Researcher: The target has only one tryptophan, and it sits on a strand in the middle of the site this antibody covers. Around it are acidic residues, a greasy helix face and a pair of arginines. What does such a surface want from a binder? The target is a bacterial DUF1905 domain-containing protein, and the binder is an antibody Fv. Here are the starting sequences.

Target: MKLIEWEVSEDSYQEQIIIPKEIRDLAGEEGISTEVKQKTAVEILNLNTGESYSGRLAITGTNQLYLPVEIQKMLKGSGQIRIRLL

Starting antibody, heavy and light chains: VH: EVQLQQSGTVLARPGTSVKMSCKASGYTYTYSTIHWVKQRPGQGLEWIGSIYLLNGNTNYKQKFKGKAKLTAVTSASTAYMEVNSLTNEDSAVYYCTRQELVRASWYWGQGTLVTVSA VL: DIQMTQTTSSLSASLGDRVTIGCRASQDIKDYLNWYQQKPDGAVRLLIYYATNLHSGVPSRFSGSGSGTHFSLTISNLEQEDIGTYFCHQSLITLSTFGSGTKLEIK

Predicted structure:
Amino acid sequence: MKLIEWEVSEDSYQEQIIIPKEIRDLAGEEGISTEVKQKTAVEILNLNTGESYSGRLAITGTNQLYLPVEIQKMLKGSGQIRIRLL
Amino acid sequence: EVQLQQSGTVLARPGTSVKMSCKASGYTYTYSTIHWVKQRPGQGLEWIGSIYLLNGNTNYKQKFKGKAKLTAVTSASTAYMEVNSLTNEDSAVYYCTRQELVRASWYWGQGTLVTVSA
Amino acid sequence: DIQMTQTTSSLSASLGDRVTIGCRASQDIKDYLNWYQQKPDGAVRLLIYYATNLHSGVPSRFSGSGSGTHFSLTISNLEQEDIGTYFCHQSLITLSTFGSGTKLEIK
């Protein structure tokens, strides 16, 4: 099984997270689309609490993953997350 | 493939400090974390802390707060750990390990042996 | 903190045997469980990631199972090079924890 994931550590999370170019390139090699207006299956893990979110998230024209309000609430205390593309 | 090269063996006196390095070579990503692990002779693995390479954010196990200091030079793909106020309890092999983004691989350095003796 | 428990500290087995090493988490860690082998010279390598996935280059006689709080590493058809100590590792949270290790001897 091939997995694409990266970590983000922020003091204040906003509505969107950049999908790094390196991640977009690796996802493409594994057949996972990160093109704009796609919805991609993800798992987001709060590495401070162990709480997780699974769902399909929109990708915007700025190569960013849109965070639904429930993820934003989960991350309000800031911290470290891991994002896995499925 | 990622390789983690750690600095060499250190012989140190009690009360001094040691700073060791962990350099990633080959294909690397800044969107990951380097973890440091201690192993005393004949014992298991103990997590010390971690550093997020992009911005230098750290996490420490409580017993190592103030004892170990983690830093990184992101452009050189190198992490450092400084252990202060050395005692015999600090004699150990110290490993760094890093998760690679594709395939969830964890790569380990070869370890740095630190020996503290009077 | 998430405690990782390996109740078997050492294990002695014969060449060709099948052995199973257990690991238990003090809380649900989903599939965020790795298995490592530490050779007698100290070298550490990844065997299994996310509980069940065989790492590239690891012989297929190694397999992982479990999720949640109970996990197992199985080594079938033991070979001499399998001597070493096996650790489980939870990666659910950044404050990583390891099992105490299971030392495998071939006899």

Modeller: The tryptophan is Trp6, and H:Tyr31 lies against it in the starting model. H: and L: mark the antibody chains; residues without a prefix belong to the target. Numbers simply run along each chain. Poses and outcomes alike are computed from modelled interfaces, not measured by experiment.

Researcher: Trial 1 is L:L92F, in CDR-L3. What does the leucine do beforehand?

Modeller: L:Leu92 rests against Leu45 and Gly50. With the replacement, the antibody is a poorer predicted binder, so the baseline stays as it is. Phenylalanine keeps both contacts, but hydrogen bonds from H:Thr33 to Gln80 and from H:Gln99 to Arg82 disappear. The larger ring may fit less comfortably here.

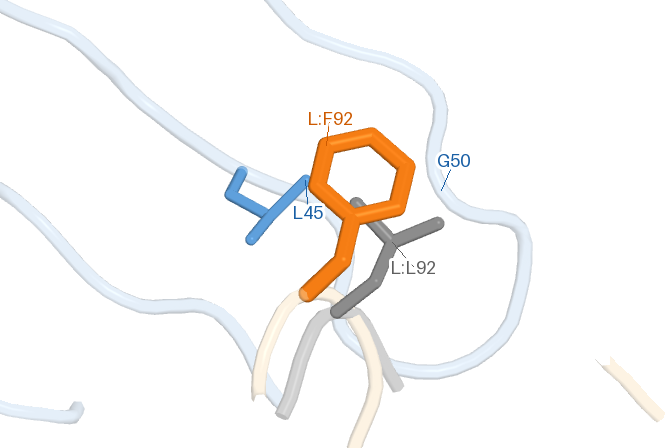
L:L92F beside Leu45 and Gly50, with the old side chain in gray, the new one in orange and the target's residues in blue. In every panel, a dashed line is a polar contact in that particular model; the text counts only contacts that most of the models share.

Researcher: Trial 2 is L:K30Q, in CDR-L1. Is that lysine doing much?

Modeller: It only grazes Gly50 and Ser52. Even so, the variant is a far poorer predicted binder, and the baseline is unchanged. Glutamine makes the same light contacts. The losses are on the heavy chain: H:Tyr31's backbone pairing with Glu7, and the bonds from H:Thr33 to Gln80 and H:Gln99 to Arg82. Nothing at position 30 itself explains so large a drop.

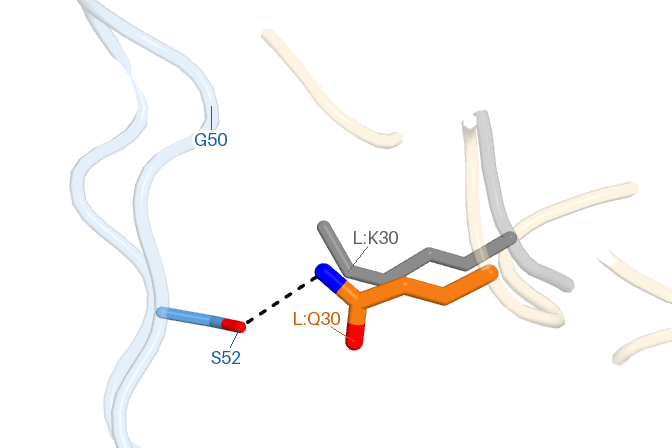
L:K30Q, drawn with Gly50 and Ser52.

Researcher: Trial 3 pairs H:N59L in CDR-H2 with L:I93E in CDR-L3.

Modeller: H:Asn59 hydrogen-bonds to Gln80, and L:Ile93 rests against Leu47. Together the replacements give a far poorer predicted binder, and neither is kept. H:Leu59 merely brushes Asn48, while L:Glu93 lightly meets Leu47, Thr49 and Gly50. Leucine's side chain cannot hydrogen-bond to Gln80, and a charged glutamate is a poor match for Leu47. Either could contribute; the trial does not separate them.

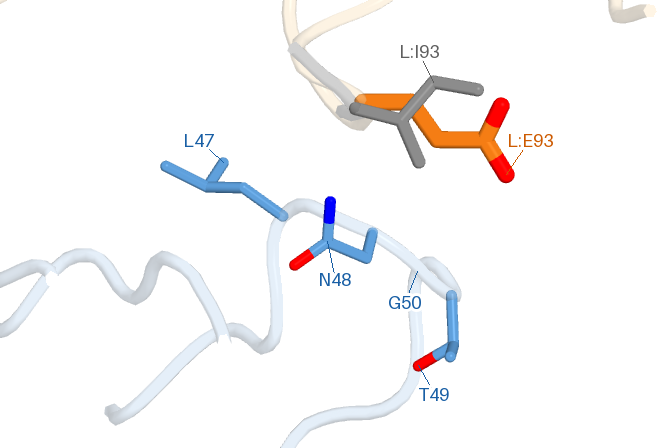
L:I93E, drawn with Leu47, Asn48, Thr49 and Gly50.

Researcher: Trial 4 is H:Y29K, in CDR-H1. Lysine would bring a positive charge near Glu22.

Modeller: H:Tyr29 sits against Glu22 and Leu26. The lysine variant is a poorer predicted binder, and the baseline holds. The new side chain touches Glu22 only lightly and loses Leu26, and H:Gln99 no longer bonds to Arg82. The opposite charge apparently does not make up for the missing aromatic ring.

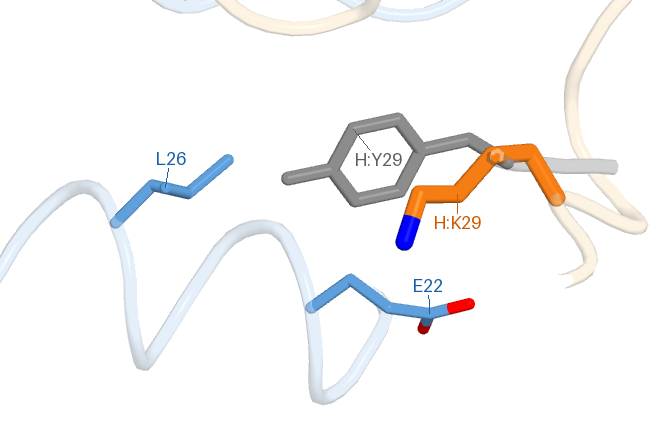
H:Y29K, drawn with Glu22 and Leu26.

Researcher: Trial 5 is H:L101P, in CDR-H3. What is at stake there?

Modeller: H:Leu101 contacts Glu5, Trp6 and Ile23, and its backbone pairs with that of Glu5. With proline, the antibody is a better predicted binder, so H:Pro101 joins the baseline. The backbone pairing survives, the side chain now meets Ile23 and Leu26, and H:Thr30 gains a hydrogen bond to Glu22. A compact, nonpolar residue plausibly suits those two neighbours, though the contacts alone do not fully account for the gain.

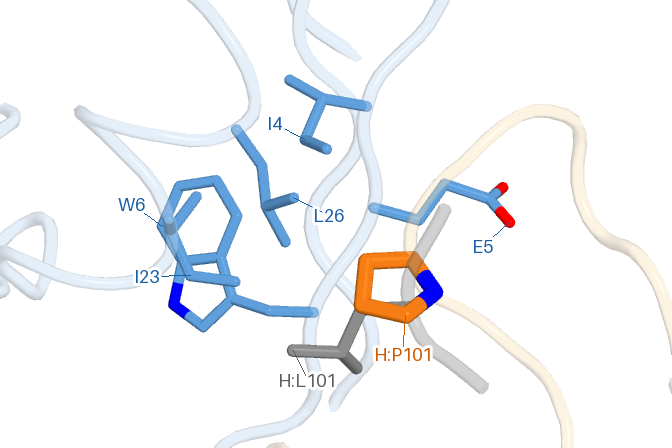
H:L101P, drawn with Ile4, Glu5, Trp6, Ile23 and Leu26.

Researcher: Trial 6 is L:S91H, in CDR-L3.

Modeller: In the current baseline, L:Ser91 makes only slight contact with Leu45, Leu47 and Arg82. The histidine version is a better predicted binder and becomes the baseline. L:His91 hydrogen-bonds to Arg82 through both its backbone and its side chain. Elsewhere, L:Asp31 forms a salt bridge with Arg84, while L:Tyr50 gives up its hydrogen bond to that arginine. The likely benefit is a larger polar side chain that can reach Arg82.

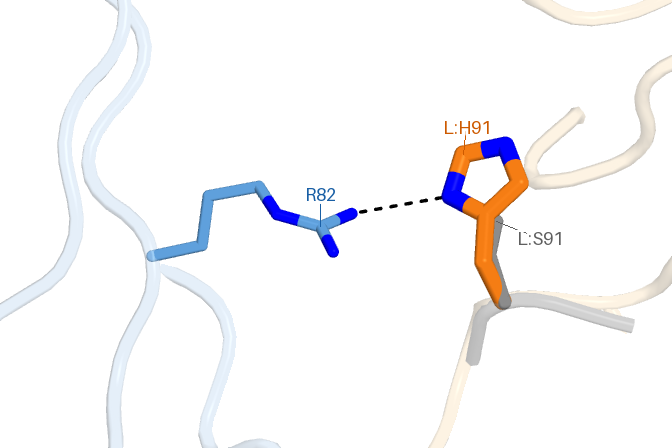
L:S91H, drawn with Arg82.

Researcher: Trial 7 combines H:Y31S in CDR-H1 with H:P101F in CDR-H3.

Modeller: H:Tyr31 covers Trp6, Pro20 and Glu22 and pairs with Glu7 through its backbone; H:Pro101 pairs with Glu5 and touches Ile23 and Leu26. The double variant is a poorer predicted binder, and the baseline keeps both old residues. H:Ser31 holds on to Trp6 and the Glu7 pairing and adds hydrogen bonds to Glu22, but drops Pro20. H:Phe101 shifts to Glu5, Trp6 and Glu7. Serine's small size probably costs surface contact, but the blame cannot be divided.

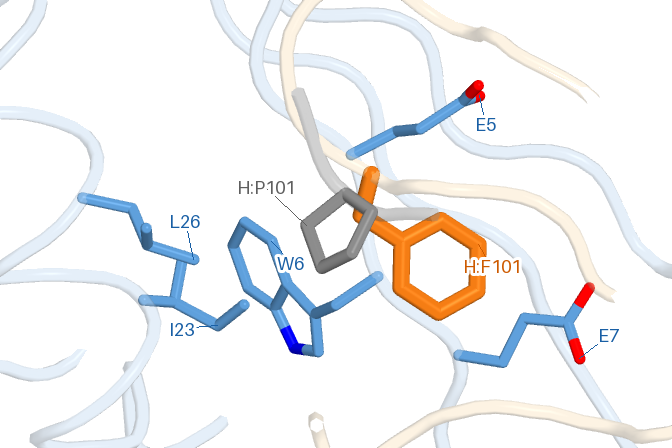
H:P101F, drawn with Glu5, Trp6, Glu7, Ile23 and Leu26.

Researcher: Trial 8 returns to L:L92F, now on the newer baseline. Does the background matter?

Modeller: L:Leu92 again lies on Leu45 and Gly50. This time the replacement makes a far poorer predicted binder, and it is not adopted. Phenylalanine retains both contacts, yet L:His91 loses its side-chain hydrogen bond to Arg82. As before, the ring's extra bulk is the likeliest problem.

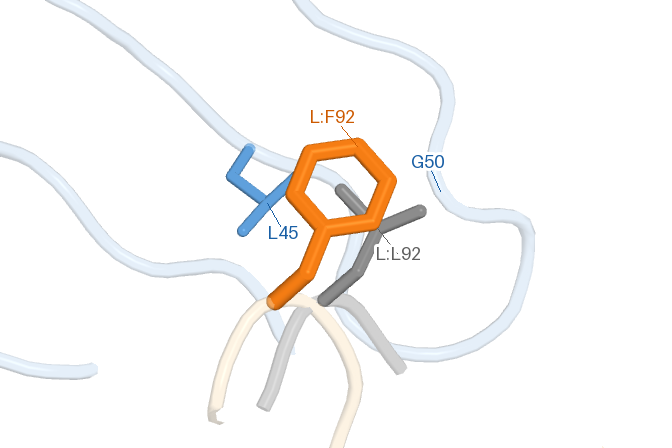
L:L92F on the newer baseline, drawn with Leu45 and Gly50.

Researcher: Trial 9 is H:T33Y, in CDR-H1.

Modeller: H:Thr33 hydrogen-bonds to Glu7 and Gln80. The tyrosine variant is a poorer predicted binder, leaving the baseline alone. H:Tyr33 preserves both bonds and adds contact with Glu7. However, H:Tyr29 moves off Glu22, L:Tyr50 off Glu5, and L:His91 loses its backbone bond to Arg82. The added bulk may disturb more than it contributes.

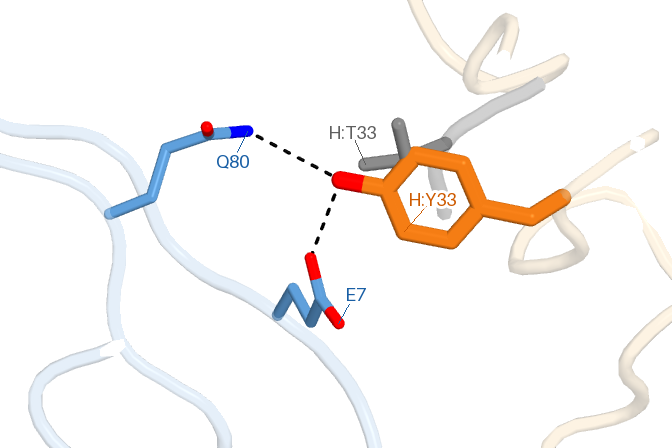
H:T33Y, drawn with Glu7 and Gln80.

Researcher: Trial 10 is H:R103Y, in CDR-H3. What does the arginine hold?

Modeller: It forms a salt bridge with Glu30, and its backbone pairs with Leu3. The tyrosine version is a far poorer predicted binder, so the arginine stays. The model cannot place this variant reliably, which leaves no new contacts to read. Tyrosine lacks the positive charge that answers Glu30, a probable part of the loss.

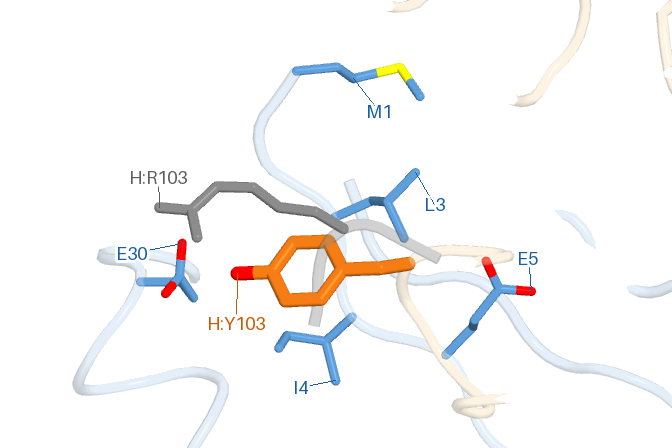
H:R103Y laid onto the earlier design's pose, drawn with Met1, Leu3, Ile4, Glu5 and Glu30.

Researcher: Trial 11 changes two neighbours in CDR-L1: L:D31L and L:Y32A.

Modeller: L:Asp31 has a salt bridge with Arg84, although it also sits near the like-charged Glu43. L:Tyr32 hydrogen-bonds to Glu43 and rests on Leu45. The pair of replacements yields a far poorer predicted binder, and both are dropped. Neither new side chain keeps a lasting contact with the target. One gives up a charge and the other an aromatic ring, and their shares cannot be told apart.

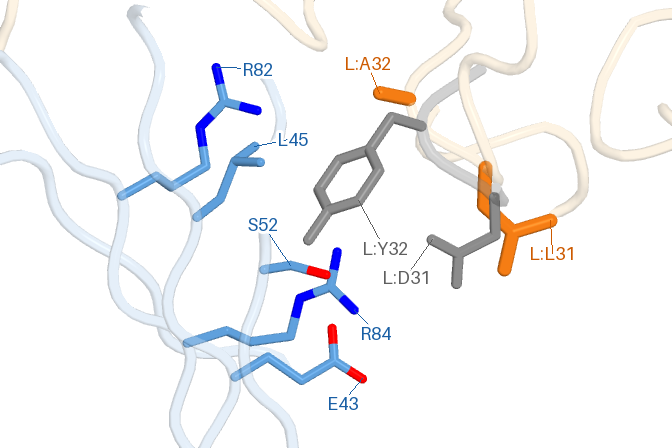
L:D31L and L:Y32A, drawn with Glu43, Leu45, Ser52, Arg82 and Arg84.

Researcher: Trial 12 is H:Q99E, in CDR-H3. The glutamine lies between an acid and an arginine, doesn't it?

Modeller: Yes, it hydrogen-bonds to both Glu5 and Arg82. The glutamate variant is a far poorer predicted binder, and the baseline keeps glutamine. H:Glu99 does form a salt bridge with Arg82, but it also comes close to Glu5 and Glu7. Repulsion between these negative charges probably outweighs the new attraction.

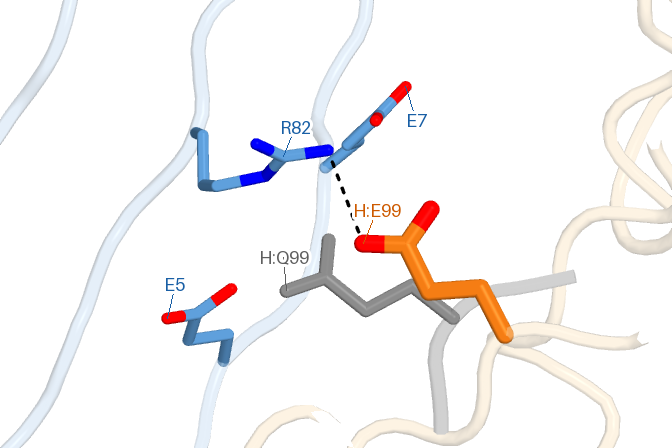
H:Q99E, drawn with Glu5, Glu7 and Arg82.

Researcher: Trial 13 joins H:Y52F in CDR-H2 to L:I93L in CDR-L3. Both look conservative.

Modeller: H:Tyr52 touches Glu7, Val8 and Ser9, and its side chain hydrogen-bonds to the backbone of Glu7. L:Ile93 lightly touches residues Leu47 to Gly50. Together the replacements make a far poorer predicted binder, and neither carries forward. H:Phe52 just skims Glu7, whereas L:Leu93 repeats isoleucine's light contacts. Phenylalanine has no hydroxyl for that hydrogen bond, a plausible cause, though the trial does not isolate it.

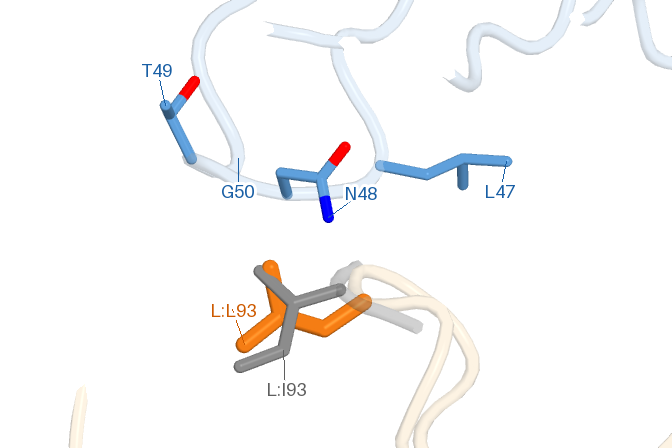
L:I93L, drawn with Leu47, Asn48, Thr49 and Gly50.

Researcher: Trial 14 is L:D31N with L:I93E.

Modeller: L:Asp31 bridges to Arg84, and L:Ile93 has its light contacts along Leu47 to Gly50. The result is a poorer predicted binder; the baseline remains. L:Asn31 has no lasting contact, L:Glu93 touches the same residues as before, and L:His91 loses its backbone bond to Arg82. Neutral asparagine cannot replace the salt bridge, but the effect of each replacement stays unresolved.

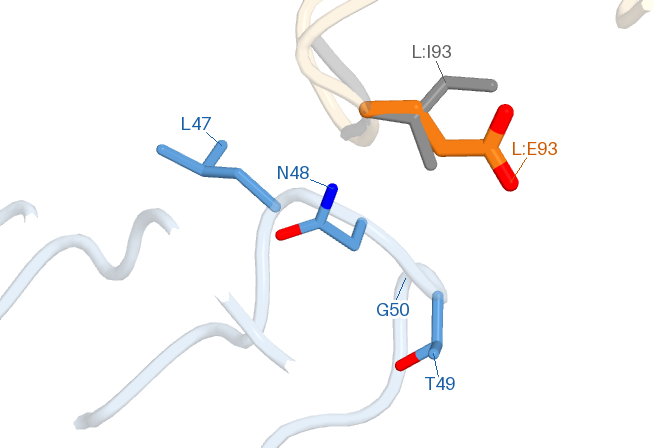
L:I93E, drawn with Leu47, Asn48, Thr49 and Gly50.

Researcher: Trial 15 puts H:Y31S together with H:R103E.

Modeller: H:Tyr31 covers Trp6, Pro20 and Glu22 and pairs with Glu7; H:Arg103 pairs with Leu3 and bridges to Glu30. The double variant is a far poorer predicted binder, and both old residues stay. Its predicted placement is too uncertain to read contacts from. Reversing the charge opposite Glu30 is a likely contributor, alongside the loss of the tyrosine ring.

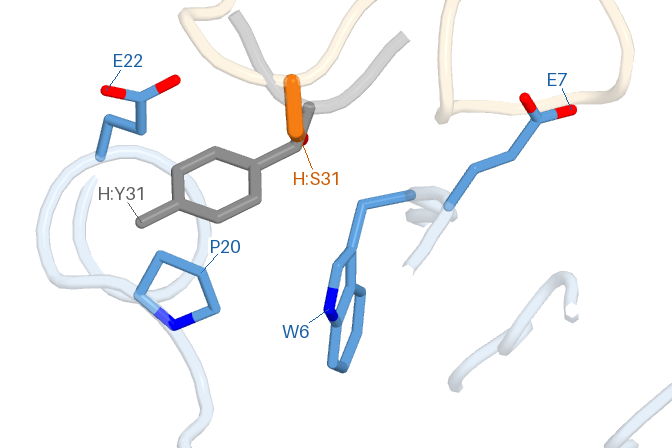
H:Y31S laid onto the earlier design's pose, drawn with Trp6, Glu7, Pro20 and Glu22.

Researcher: Trial 16 is L:Y49S, in the framework, with L:Y50E, in CDR-L2.

Modeller: L:Tyr49 brushes Met1 and Leu3. L:Tyr50 lies against Leu3, Glu5 and Arg84 and hydrogen-bonds to Glu5. With both replaced, the antibody is a better predicted binder, and both enter the baseline. L:Ser49 has no lasting contact, while L:Glu50 meets Met1 and forms a salt bridge with Arg84. L:Asp31 loses its own bridge to that arginine. The new opposite-charge pairing probably helps, but serine's share is unknown.

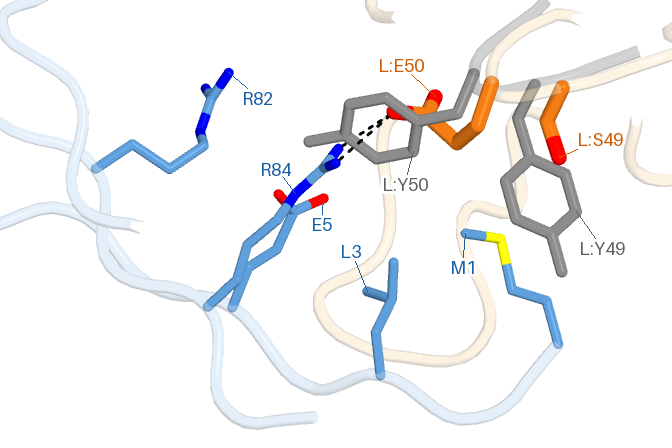
L:Y49S and L:Y50E, drawn with Met1, Leu3, Glu5, Arg82 and Arg84.

Researcher: Trial 17 pairs H:Y31H with L:N53D, in CDR-L2.

Modeller: H:Tyr31 now covers Trp6, Pro20, Glu22 and Ile23, and L:Asn53 rests on Met1. The variant is a far poorer predicted binder, and the baseline stands. Its pose is not reliable enough to show new contacts. Histidine is smaller and more polar than tyrosine, which may suit this patch less well, but the aspartate could matter too.

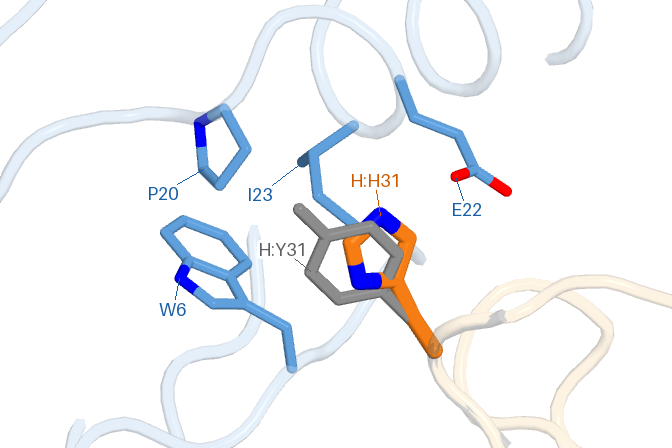
H:Y31H laid onto the earlier design's pose, drawn with Trp6, Pro20, Glu22 and Ile23.

Researcher: Which design leads, then?

Modeller: The baseline from trial 16, carrying H:L101P, L:S91H, L:Y49S and L:Y50E. It is a far better predicted binder than the start, and its modelled pose is confident.

Leading design, heavy and light chains: VH: EVQLQQSGTVLARPGTSVKMSCKASGYTYTYSTIHWVKQRPGQGLEWIGSIYLLNGNTNYKQKFKGKAKLTAVTSASTAYMEVNSLTNEDSAVYYCTRQEPVRASWYWGQGTLVTVSA VL: DIQMTQTTSSLSASLGDRVTIGCRASQDIKDYLNWYQQKPDGAVRLLISEATNLHSGVPSRFSGSGSGTHFSLTISNLEQEDIGTYFCHQHLITLSTFGSGTKLEIK

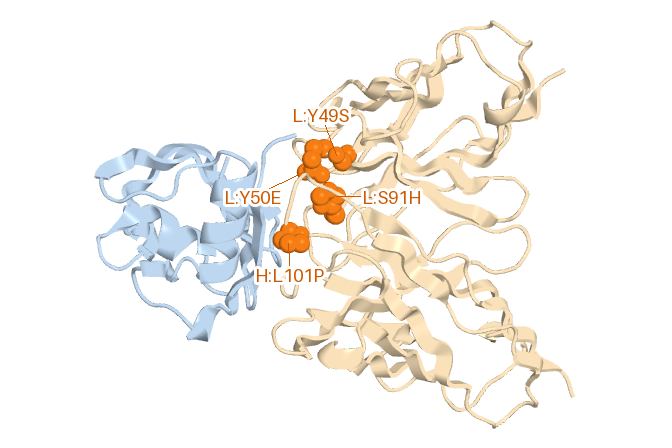
The whole final complex, with the target in pale blue, the binder in pale orange and the side chains that differ from the start as orange spheres.

Researcher: So what does this target want from a binder?

Modeller: On the heavy chain, the predictions favor tyrosine at 31, over Trp6, Pro20, Glu22 and Ile23; every trial replacing it does worse, though always with a second change. They favor tyrosine over lysine at 29, beside Leu26, and a positive charge at 103 to meet Glu30. Proline beats leucine at 101. At 99, among Glu5, Glu7 and Arg82, neutral glutamine is preferred to another acid, and at 33 small threonine to tyrosine. Tyrosine at 52 and asparagine at 59 look worth keeping, on less certain evidence.

On the light chain, leucine at 92 suits Leu45 and Gly50 better than a larger ring does, in both backgrounds tried. Lysine at 30 is favored, for reasons the contacts leave unclear. Histidine at 91 helps, although its bond to Arg82 is not among the leading model's main contacts. Glutamate at 50 offers Arg84 an opposite charge, with its credit shared with serine at 49. Keeping tyrosine at 32 and isoleucine at 93 is the cautious choice, since their replacements are tried only in pairs.

The broad lesson is to place acids by the arginines only where the target's own glutamates are not crowded, keep aromatic cover over Trp6, and avoid extra bulk where the fit is already close.